Scientist: The target is small ribosomal subunit protein bS6 from Caminibacter mediatlanticus.

Target sequence: MSLRHYETMVIVKPTLTDEEKEAIIDNIKKVISDFKGEVVAVDNIGVRELAYPIEKFERGHYYIIYYKAPAEAVIELERQLRYNEEVLRFMTVKYETKKDIKRWEEMAKNV

Starting nanobody: EVQLVESGGGVVQPGGSLRLSCVASRIGFLIYFMAWYRQTPGNQRDWLATIDLGGSTYYADSVKGRFTVSRDNAKNTVYLQMNSLRPEDTALYYCRDELQSYWGQGTLVTVSS

In silico complex, binder last:
């Protein structure tokens, strides 16, 4: 089983309670663990005002999740994020080369 | 923690072009949203353009069609191509990491004959 290095940025509605946001993060962790992956770090960026609205939202609460997982986990994670009405946007980056993986490790360590 | 360094400013005639660069100095840093702003004396910084990590771009009406933002993730660099420059574009130009709220020091663009 080959785990790959991923980073997923997630923007959720800024009006969610702390409990609702935590539930979203816990579900992300559960999906990854169900596929035998490991969440290495969760960077709680916080609320940011955008210079322009995305989908009519002018603010969002940002997280960056650093994790190792098989590709199947990413497919399922993105499917669940796509159907979650409280998730405004997400983007996933895969780190493949030795140089890129070292960069990923440093970023996750600095959370 | 991230240092942003703008470059490429200078003096240009009306109708001319310049390409600005913004380099993030931290190794391995991905900037999910990089924006360009400009400032004239006595005024607040005005948003011009944003590019996200996936390459989607967004522009203020005042520069739409004349300015193009792009990025080279391998070099941690974002560019602002400015065409059809006008005297009103004279300003100090800044890049900003919108997510982490870091600003560069700025690069001066002067449009005059």
């Amino acid at each position: 089983m080959s785990l790959r290095h991923y980073e997923t940025m997630v923007i959720v509605k800024p009006t969610l309670t702390d409990e609702e946001k935590e539930a979203i993060i816990d579900n992300i962790k559960k999906v990854i663990s169900d596929f035998k992956g490991e969440v290495v770090a969760v960077d709680n960026i916080g609320v940011r005002e955008l210079a322009y609205p995305i989908e009519k939202f002018e603010r969002g609460h940002y997280y960056i999740i650093y994790y190792k997982a098989p590709a199947e986990a990413v497919i399922e994670l993105e499917r669940q994020l796509r159907y979650n009405e409280e998730v405004l946007r997400f983007m996933t980056v895969k780190y493949e080369t030795k140089k890129d993986i070292k960069r990923w490790e440093e970023m996750a360590k600095n959370v | 923690e991230v240092q942003l360094v703008e470059s490429g400013g200078g003096v240009v005639q009306p109708g001319g072009s310049l390409r600005l660069s913004c380099v993030a100095s931290r190794i391995g840093f991905l900037i999910y949203f990089m924006a360009w702003y400009r400032q004239t004396p006595g005024n607040q910084r005005d948003w011009l353009a944003t590019i996200d990590l996936g390459g989607s771009t967004y522009y203020a009406d005042s520069v739409k069609g004349r300015f193009t933002v792009s990025r080279d993730n391998a070099k941690n660099t974002v560019y602002l191509q400015m065409n059809s420059l006008r005297p009103e574009d004279t300003a100090l130009y800044y890049c900003r990491d919108e997510l982490q709220s870091y600003w560069g020091q700025g690069t001066l663009v002067t449009v005059s004959s």

Colleague: All structures and binding effects here are computed predictions, untested by experiment.

Scientist: What happens with binder Phe33 to Ile and Asp52 to Tyr?

Colleague: Phe33 rests on target Met9, Ile11 and Tyr62, while Asp52 forms a salt bridge with Arg89. The mutant is predicted to bind more weakly, so the parent sequence stays. No reliable pose emerges to explain why.

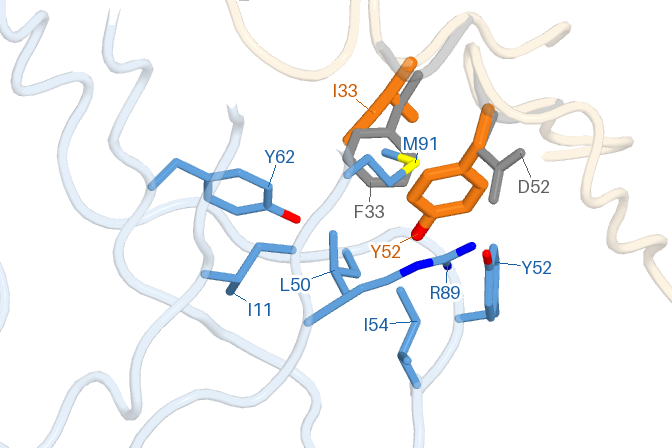
Phe33 to Ile and Asp52 to Tyr overlaid on the earlier pose, with old side chains gray, new ones orange, and target residues, including Tyr62 and Arg89, blue. Dashes in these pictures mark polar contacts in a single prediction; only those that persist from model to model count as bonds in the text.

Scientist: And binder Gln100 to Tyr?

Colleague: Gln100 grazes target Ile45 and Arg48. Predicted affinity rises, making this the parent sequence. Tyr100 lies against target Ile45 and Ile64, probably covering these hydrophobic side chains better than glutamine can.

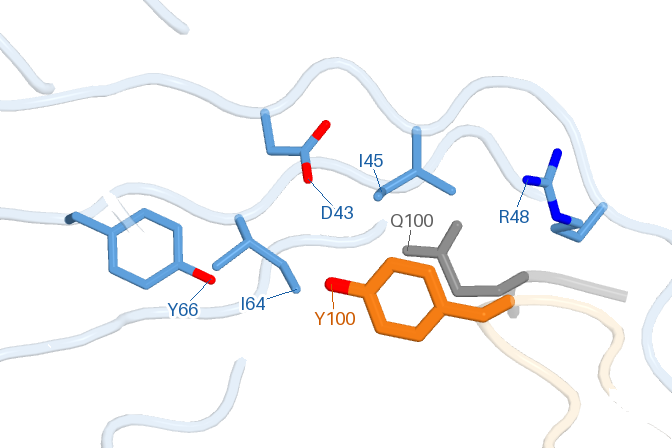
Gln100 to Tyr near target Ile45 and Ile64.

Scientist: What about binder Leu30 to Asn with Tyr32 to Trp?

Colleague: Leu30 brushes target Glu7 and Tyr95; Tyr32 hydrogen-bonds to Glu7 and contacts Met9 and Met91. This is a better predicted binder, and both mutations stay. Asn30 hydrogen-bonds to target Glu7 and Tyr95, while the larger Trp32 adds Ile64 and Val93. Either could explain the gain.

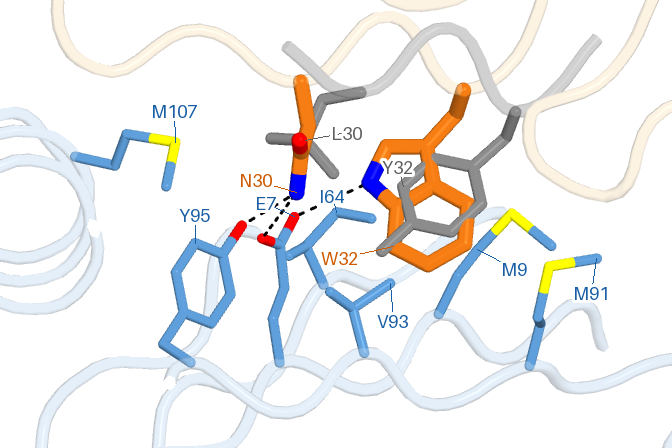
Leu30 to Asn and Tyr32 to Trp near target Glu7, Val93 and Tyr95.

Scientist: How do binder Gly28 to Ile, Gly54 to Tyr and Leu99 to Val fare?

Colleague: Gly28 skims target Arg103 and Met107, and Gly54 skims Met91. Leu99 contacts target Tyr62, its backbone bonding to Arg48. The mutant is predicted to bind more tightly, so all three carry forward. Tyr54 covers target Met91 and hydrogen-bonds to Thr92's backbone, Val99 adds Ile45, and Ile28 finds no stable partner. The added packing may help, though no mutation is isolated.

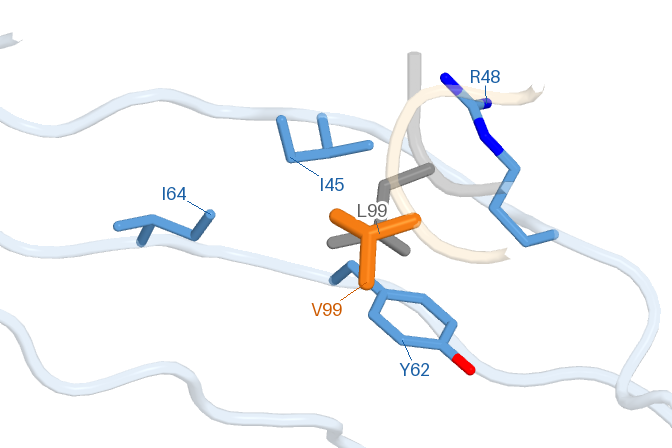
Leu99 to Val near target Ile45, Arg48 and Tyr62.

Scientist: And binder Glu98 to Tyr with Ser101 to Tyr?

Colleague: Glu98 lightly touches target Arg48 and Ala51; Ser101 hydrogen-bonds to Arg48. Predicted affinity falls, and neither is kept. The rings spread over target residues 48 to 51, but binder Trp47 and Thr50 lose their contacts with target Ala51 and Tyr52, perhaps outweighing that gain.

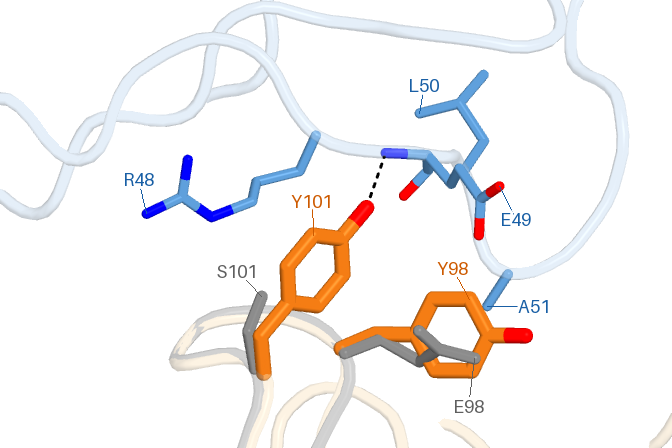
Glu98 to Tyr and Ser101 to Tyr along target Arg48 through Ala51.

Scientist: What of binder Phe33 to Gly and Tyr100 to Arg?

Colleague: Phe33 sits among target Met9, Ile11, Tyr52, Tyr62 and Met91, and Tyr100 against Ile45. This is a far poorer predicted binder and is dropped. Its pose is uncertain, but removing both rings plausibly strips away hydrophobic packing.

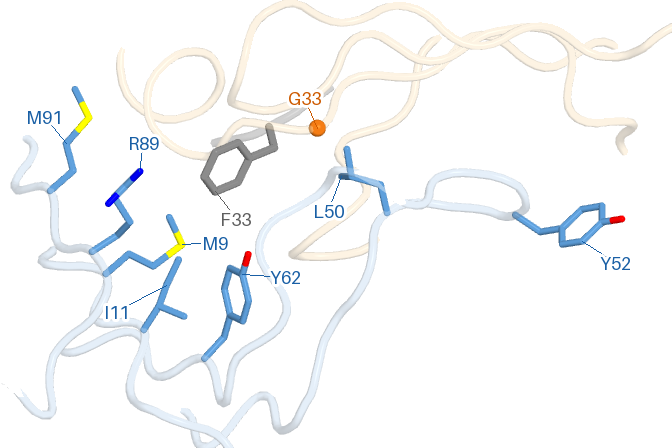
Phe33 to Gly near target Met9, Tyr62 and Met91.

Scientist: And binder Val99 to Asp?

Colleague: Val99 contacts target Ile45 and Tyr62, with a backbone bond to Arg48. Predicted affinity falls sharply, so valine stays. There is no dependable pose, but burying a charge on this nonpolar patch is probably costly.

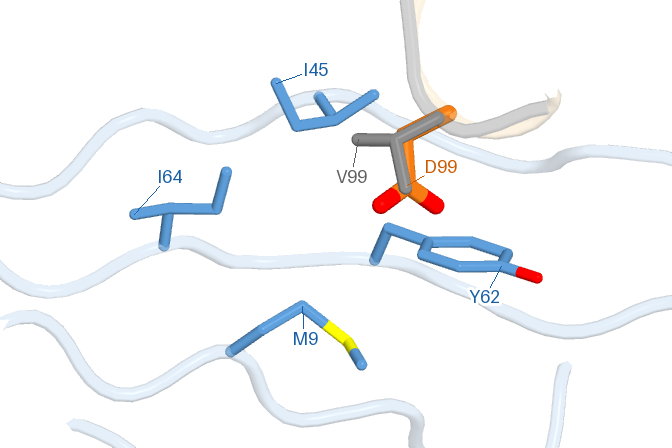
Val99 to Asp overlaid on the earlier pose, near target Ile45 and Tyr62.

Scientist: What about binder Asn30 to Phe with Leu53 to Asn?

Colleague: Asn30 hydrogen-bonds to target Glu7 and Tyr95 and touches Val93; Leu53 rests on Met91. The mutant is predicted to bind much more weakly and is discarded. Phe30 retains only target Val93, and Asn53 makes little contact. Lost bonds and lost packing may both contribute.

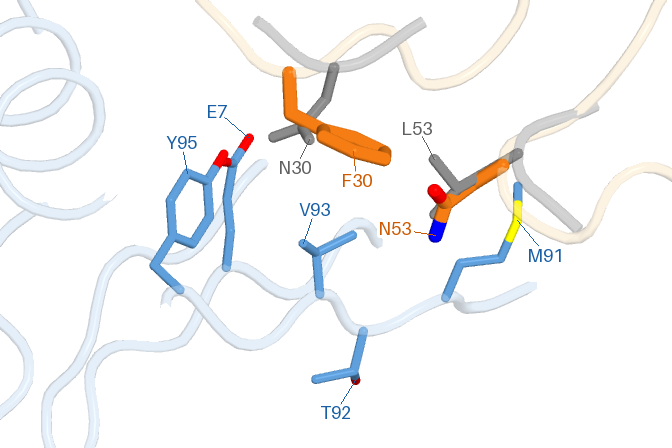
Asn30 to Phe and Leu53 to Asn near target Glu7, Met91 and Val93.

Scientist: And binder Asn30 to Ile with Leu53 to Ile?

Colleague: Starting from those same contacts, predicted affinity rises, and both enter the parent sequence. Ile30 meets target Val93 and Tyr95, while Ile53 spans Met91 and Val93. Binder Trp32 and Tyr58 gain hydrogen bonds to target Glu7 and Arg89, respectively. Together these may offset the loss of asparagine's bonds.

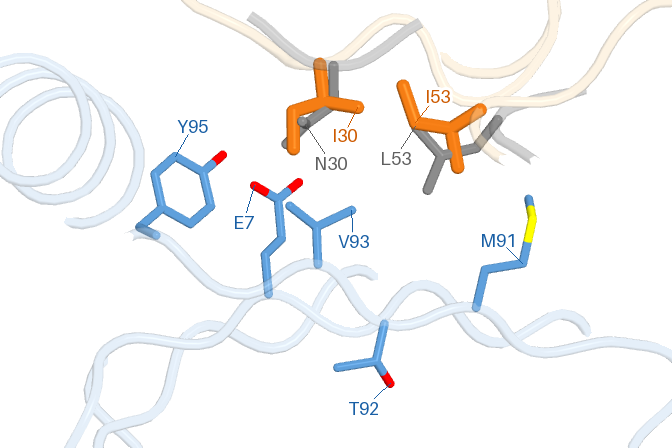
Asn30 to Ile and Leu53 to Ile near target Met91, Val93 and Tyr95.

Scientist: What does binder Ser101 to Asp do?

Colleague: Ser101 hydrogen-bonds to target Arg48. The mutant is a better predicted binder and is retained. Asp101 lies against that arginine, and binder Glu98 gains a hydrogen bond to target Tyr62. Opposite charges likely help, although no salt bridge is modelled.

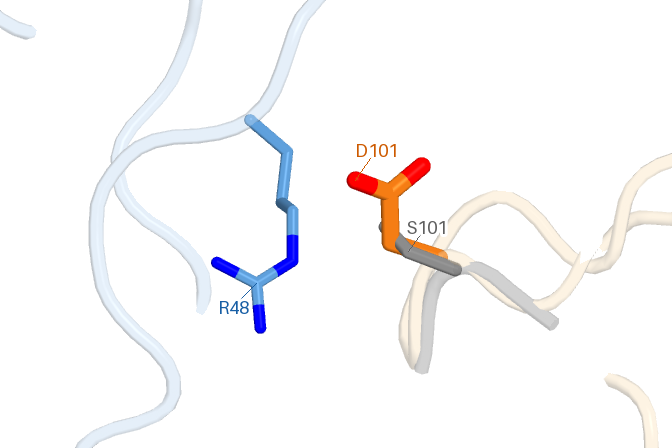
Ser101 to Asp beside target Arg48.

Scientist: How about binder Trp32 to Tyr with Tyr54 to Asp?

Colleague: Trp32 bonds to target Glu7 and covers a patch including Thr8, Met9, Ile64 and Thr92. Tyr54 contacts target Met91 and bonds to Thr92's backbone. Predicted affinity falls, so both revert. Tyr32 covers less and Asp54 loses the backbone bond, either of which could matter.

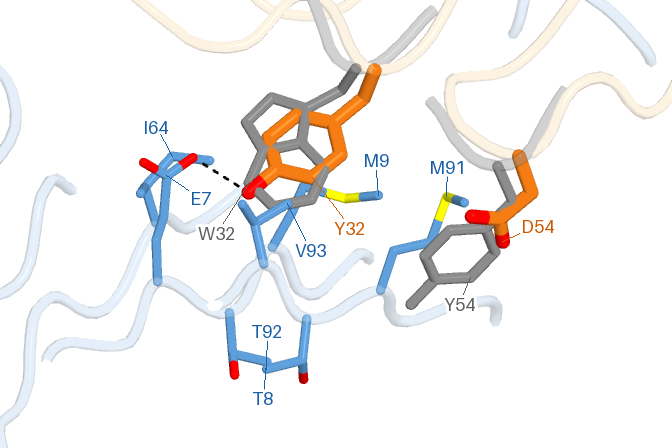
Trp32 to Tyr and Tyr54 to Asp near target Ile64, Met91 and Thr92.

Scientist: And binder Ile53 to Met?

Colleague: Ile53 touches target Met91 and Val93. The mutant is predicted to bind more weakly, so isoleucine stays. Methionine keeps both partners, but binder Trp32 loses its bond to target Glu7, suggesting that the longer chain disturbs its neighbours.

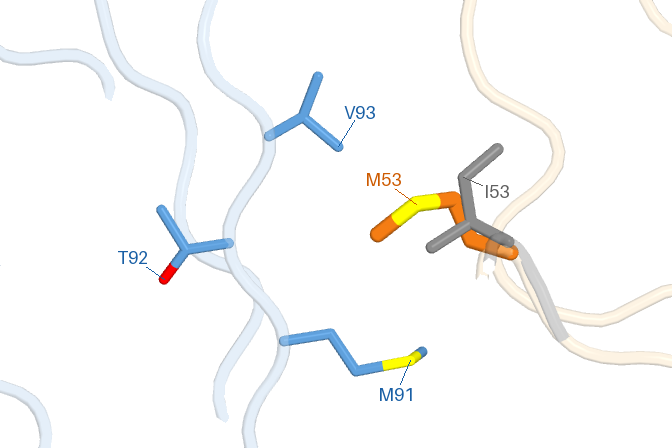
Ile53 to Met near target Met91 and Val93.

Scientist: What about binder Ile28 to Tyr, Asp52 to Tyr and Tyr54 to Gly?

Colleague: Ile28 now contacts target Glu106 and Met107, its backbone bonding to Arg103. Asp52 pairs with target Arg89, and Tyr54 engages Met91 and Thr92. Predicted affinity falls steeply, and none is kept. With no trustworthy pose, the missing salt bridge is only one suspect.

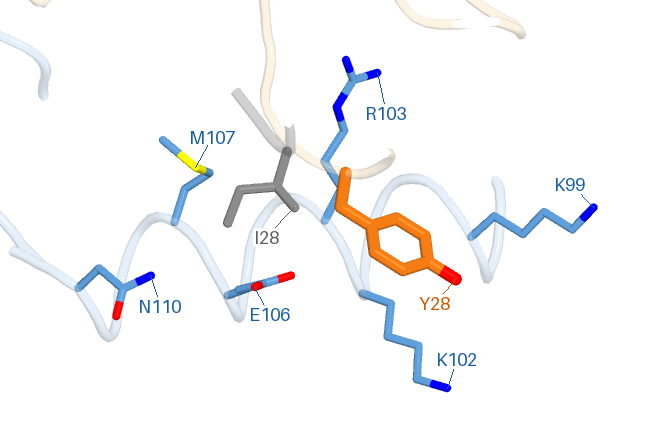
Ile28 to Tyr near target Arg103, Glu106 and Met107.

Scientist: And binder Ile27 to Leu with Phe29 to Ile?

Colleague: Both original residues graze target Arg103, and Phe29 also Met107. The result is a poorer predicted binder, leaving the parent sequence unchanged. Ile29 settles on target Met107, but binder Ile28 and Trp32 lose their hydrogen bonds, possibly because the loop shifts.

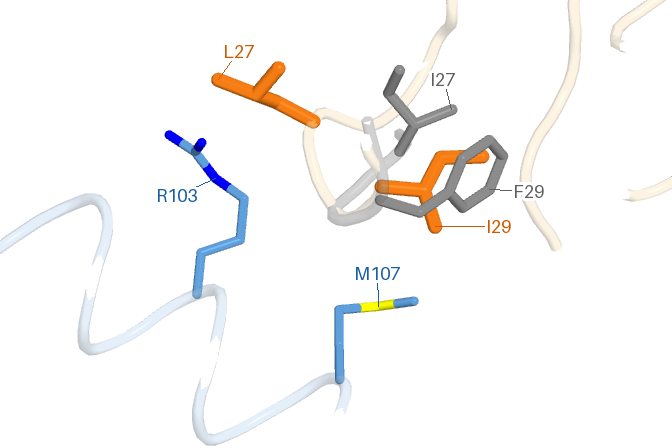
Ile27 to Leu and Phe29 to Ile near target Arg103 and Met107.

Scientist: What does binder Trp32 to Tyr do alone?

Colleague: Trp32 covers its broad patch beside target Glu7. Predicted affinity falls, so tryptophan stays. Tyrosine keeps the hydrogen bond but loses target Thr8, Ile64 and Thr92, suggesting that the larger ring matters.

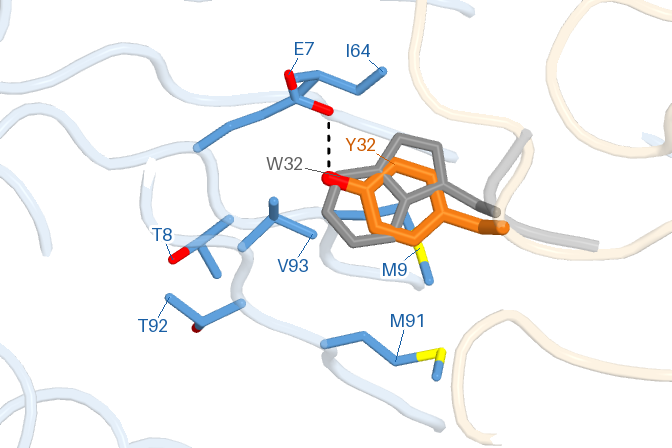
Trp32 to Tyr near target Glu7, Thr8 and Ile64.

Scientist: And binder Tyr54 to Asp with Tyr58 to Phe?

Colleague: Tyr54 engages target Met91 and Thr92; Tyr58 touches target Tyr52 and hydrogen-bonds to Arg89. The mutant is predicted to bind far more weakly and is dropped. Packing persists, but the bonds to Thr92 and Arg89 vanish, and their combined loss may be responsible.

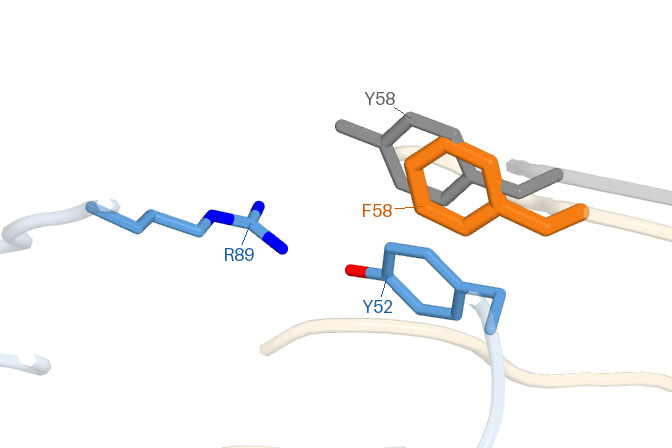
Tyr58 to Phe near target Tyr52 and Arg89.

Scientist: How do binder Ile30 to Asn and Tyr58 to Lys fare?

Colleague: Ile30 contacts target Glu7 and Val93, while Tyr58 engages Tyr52 and Arg89. Predicted affinity rises, and both are kept. Asn30 hydrogen-bonds to target Glu7, Tyr95 and Arg103, a possible source of the gain. Lys58 retains target Tyr52 without bonding to Arg89, so that bond appears dispensable here.

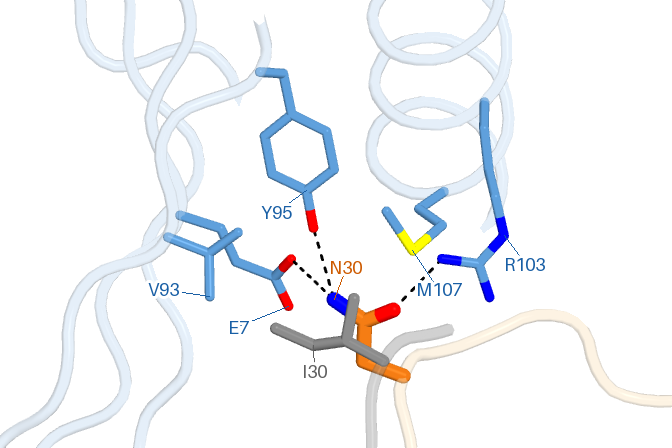
Ile30 to Asn near target Glu7, Tyr95 and Arg103.

Scientist: And binder Asn30 to Pro with Trp32 to Tyr?

Colleague: Asn30 holds that polar network, and Trp32 contacts target Glu7, Met9, Ile64, Met91 and Val93. This much poorer predicted binder is set aside. Tyr32 keeps the same partners, but Pro30 cannot donate hydrogen bonds. The lost network and smaller ring may both count.

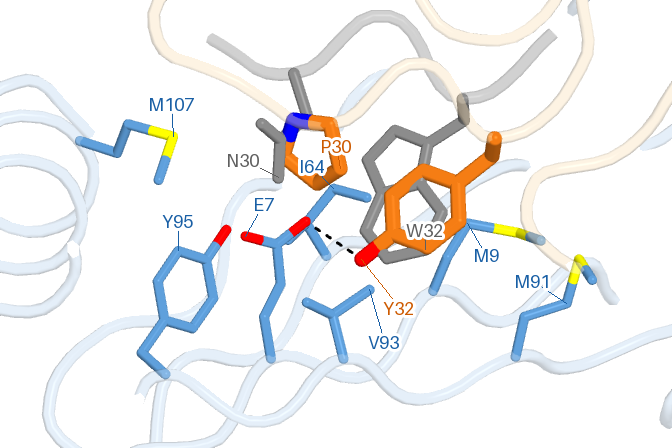
Asn30 to Pro and Trp32 to Tyr near target Glu7, Val93 and Tyr95.

Scientist: Which design is best overall?

Colleague: The current parent sequence, predicted to bind far more tightly than the start. It carries Ile28, Asn30, Trp32, Ile53, Tyr54, Lys58, Val99, Tyr100 and Asp101.

Final sequence: EVQLVESGGGVVQPGGSLRLSCVASRIIFNIWFMAWYRQTPGNQRDWLATIDIYGSTKYADSVKGRFTVSRDNAKNTVYLQMNSLRPEDTALYYCRDEVYDYWGQGTLVTVSS

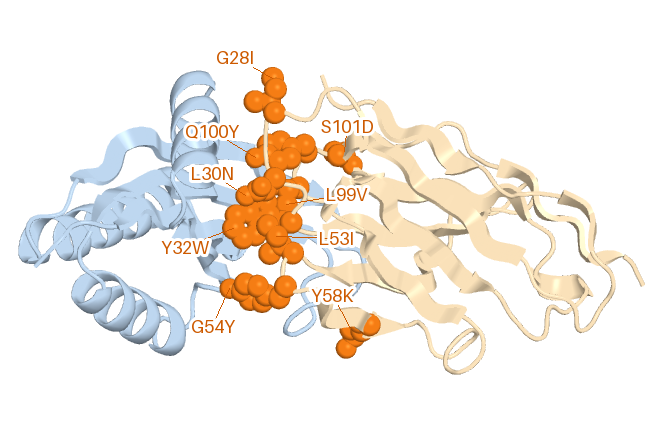
The final complex, with the target pale blue, the binder pale orange and side chains differing from the start as orange spheres.

Scientist: What does this target want from a binder?

Colleague: The predictions favor hydrophobic cover over target Met9, Ile45, Tyr62, Ile64, Met91 and Val93. The binder supplies it through tryptophan at 32, aromatic rings at 33, 54 and 100, and branched nonpolar side chains at 53 and 99.

Around that core, they favor acidic binder residues at 52 and 101, facing target Arg89 and Arg48. Binder position 30 suits a hydrogen-bonding asparagine, though isoleucine also appears in an improved mutant, and 58 accepts tyrosine or lysine against target Tyr52. Single mutations support the choices at 32, 53, 99, 100 and 101; the others rest on combined changes.

The predictions argue against aspartate at binder position 99, a smaller ring at 32 and methionine at 53. Less directly, they discourage removing the binder's Phe33 or Asp52, or placing tyrosines at both 98 and 101.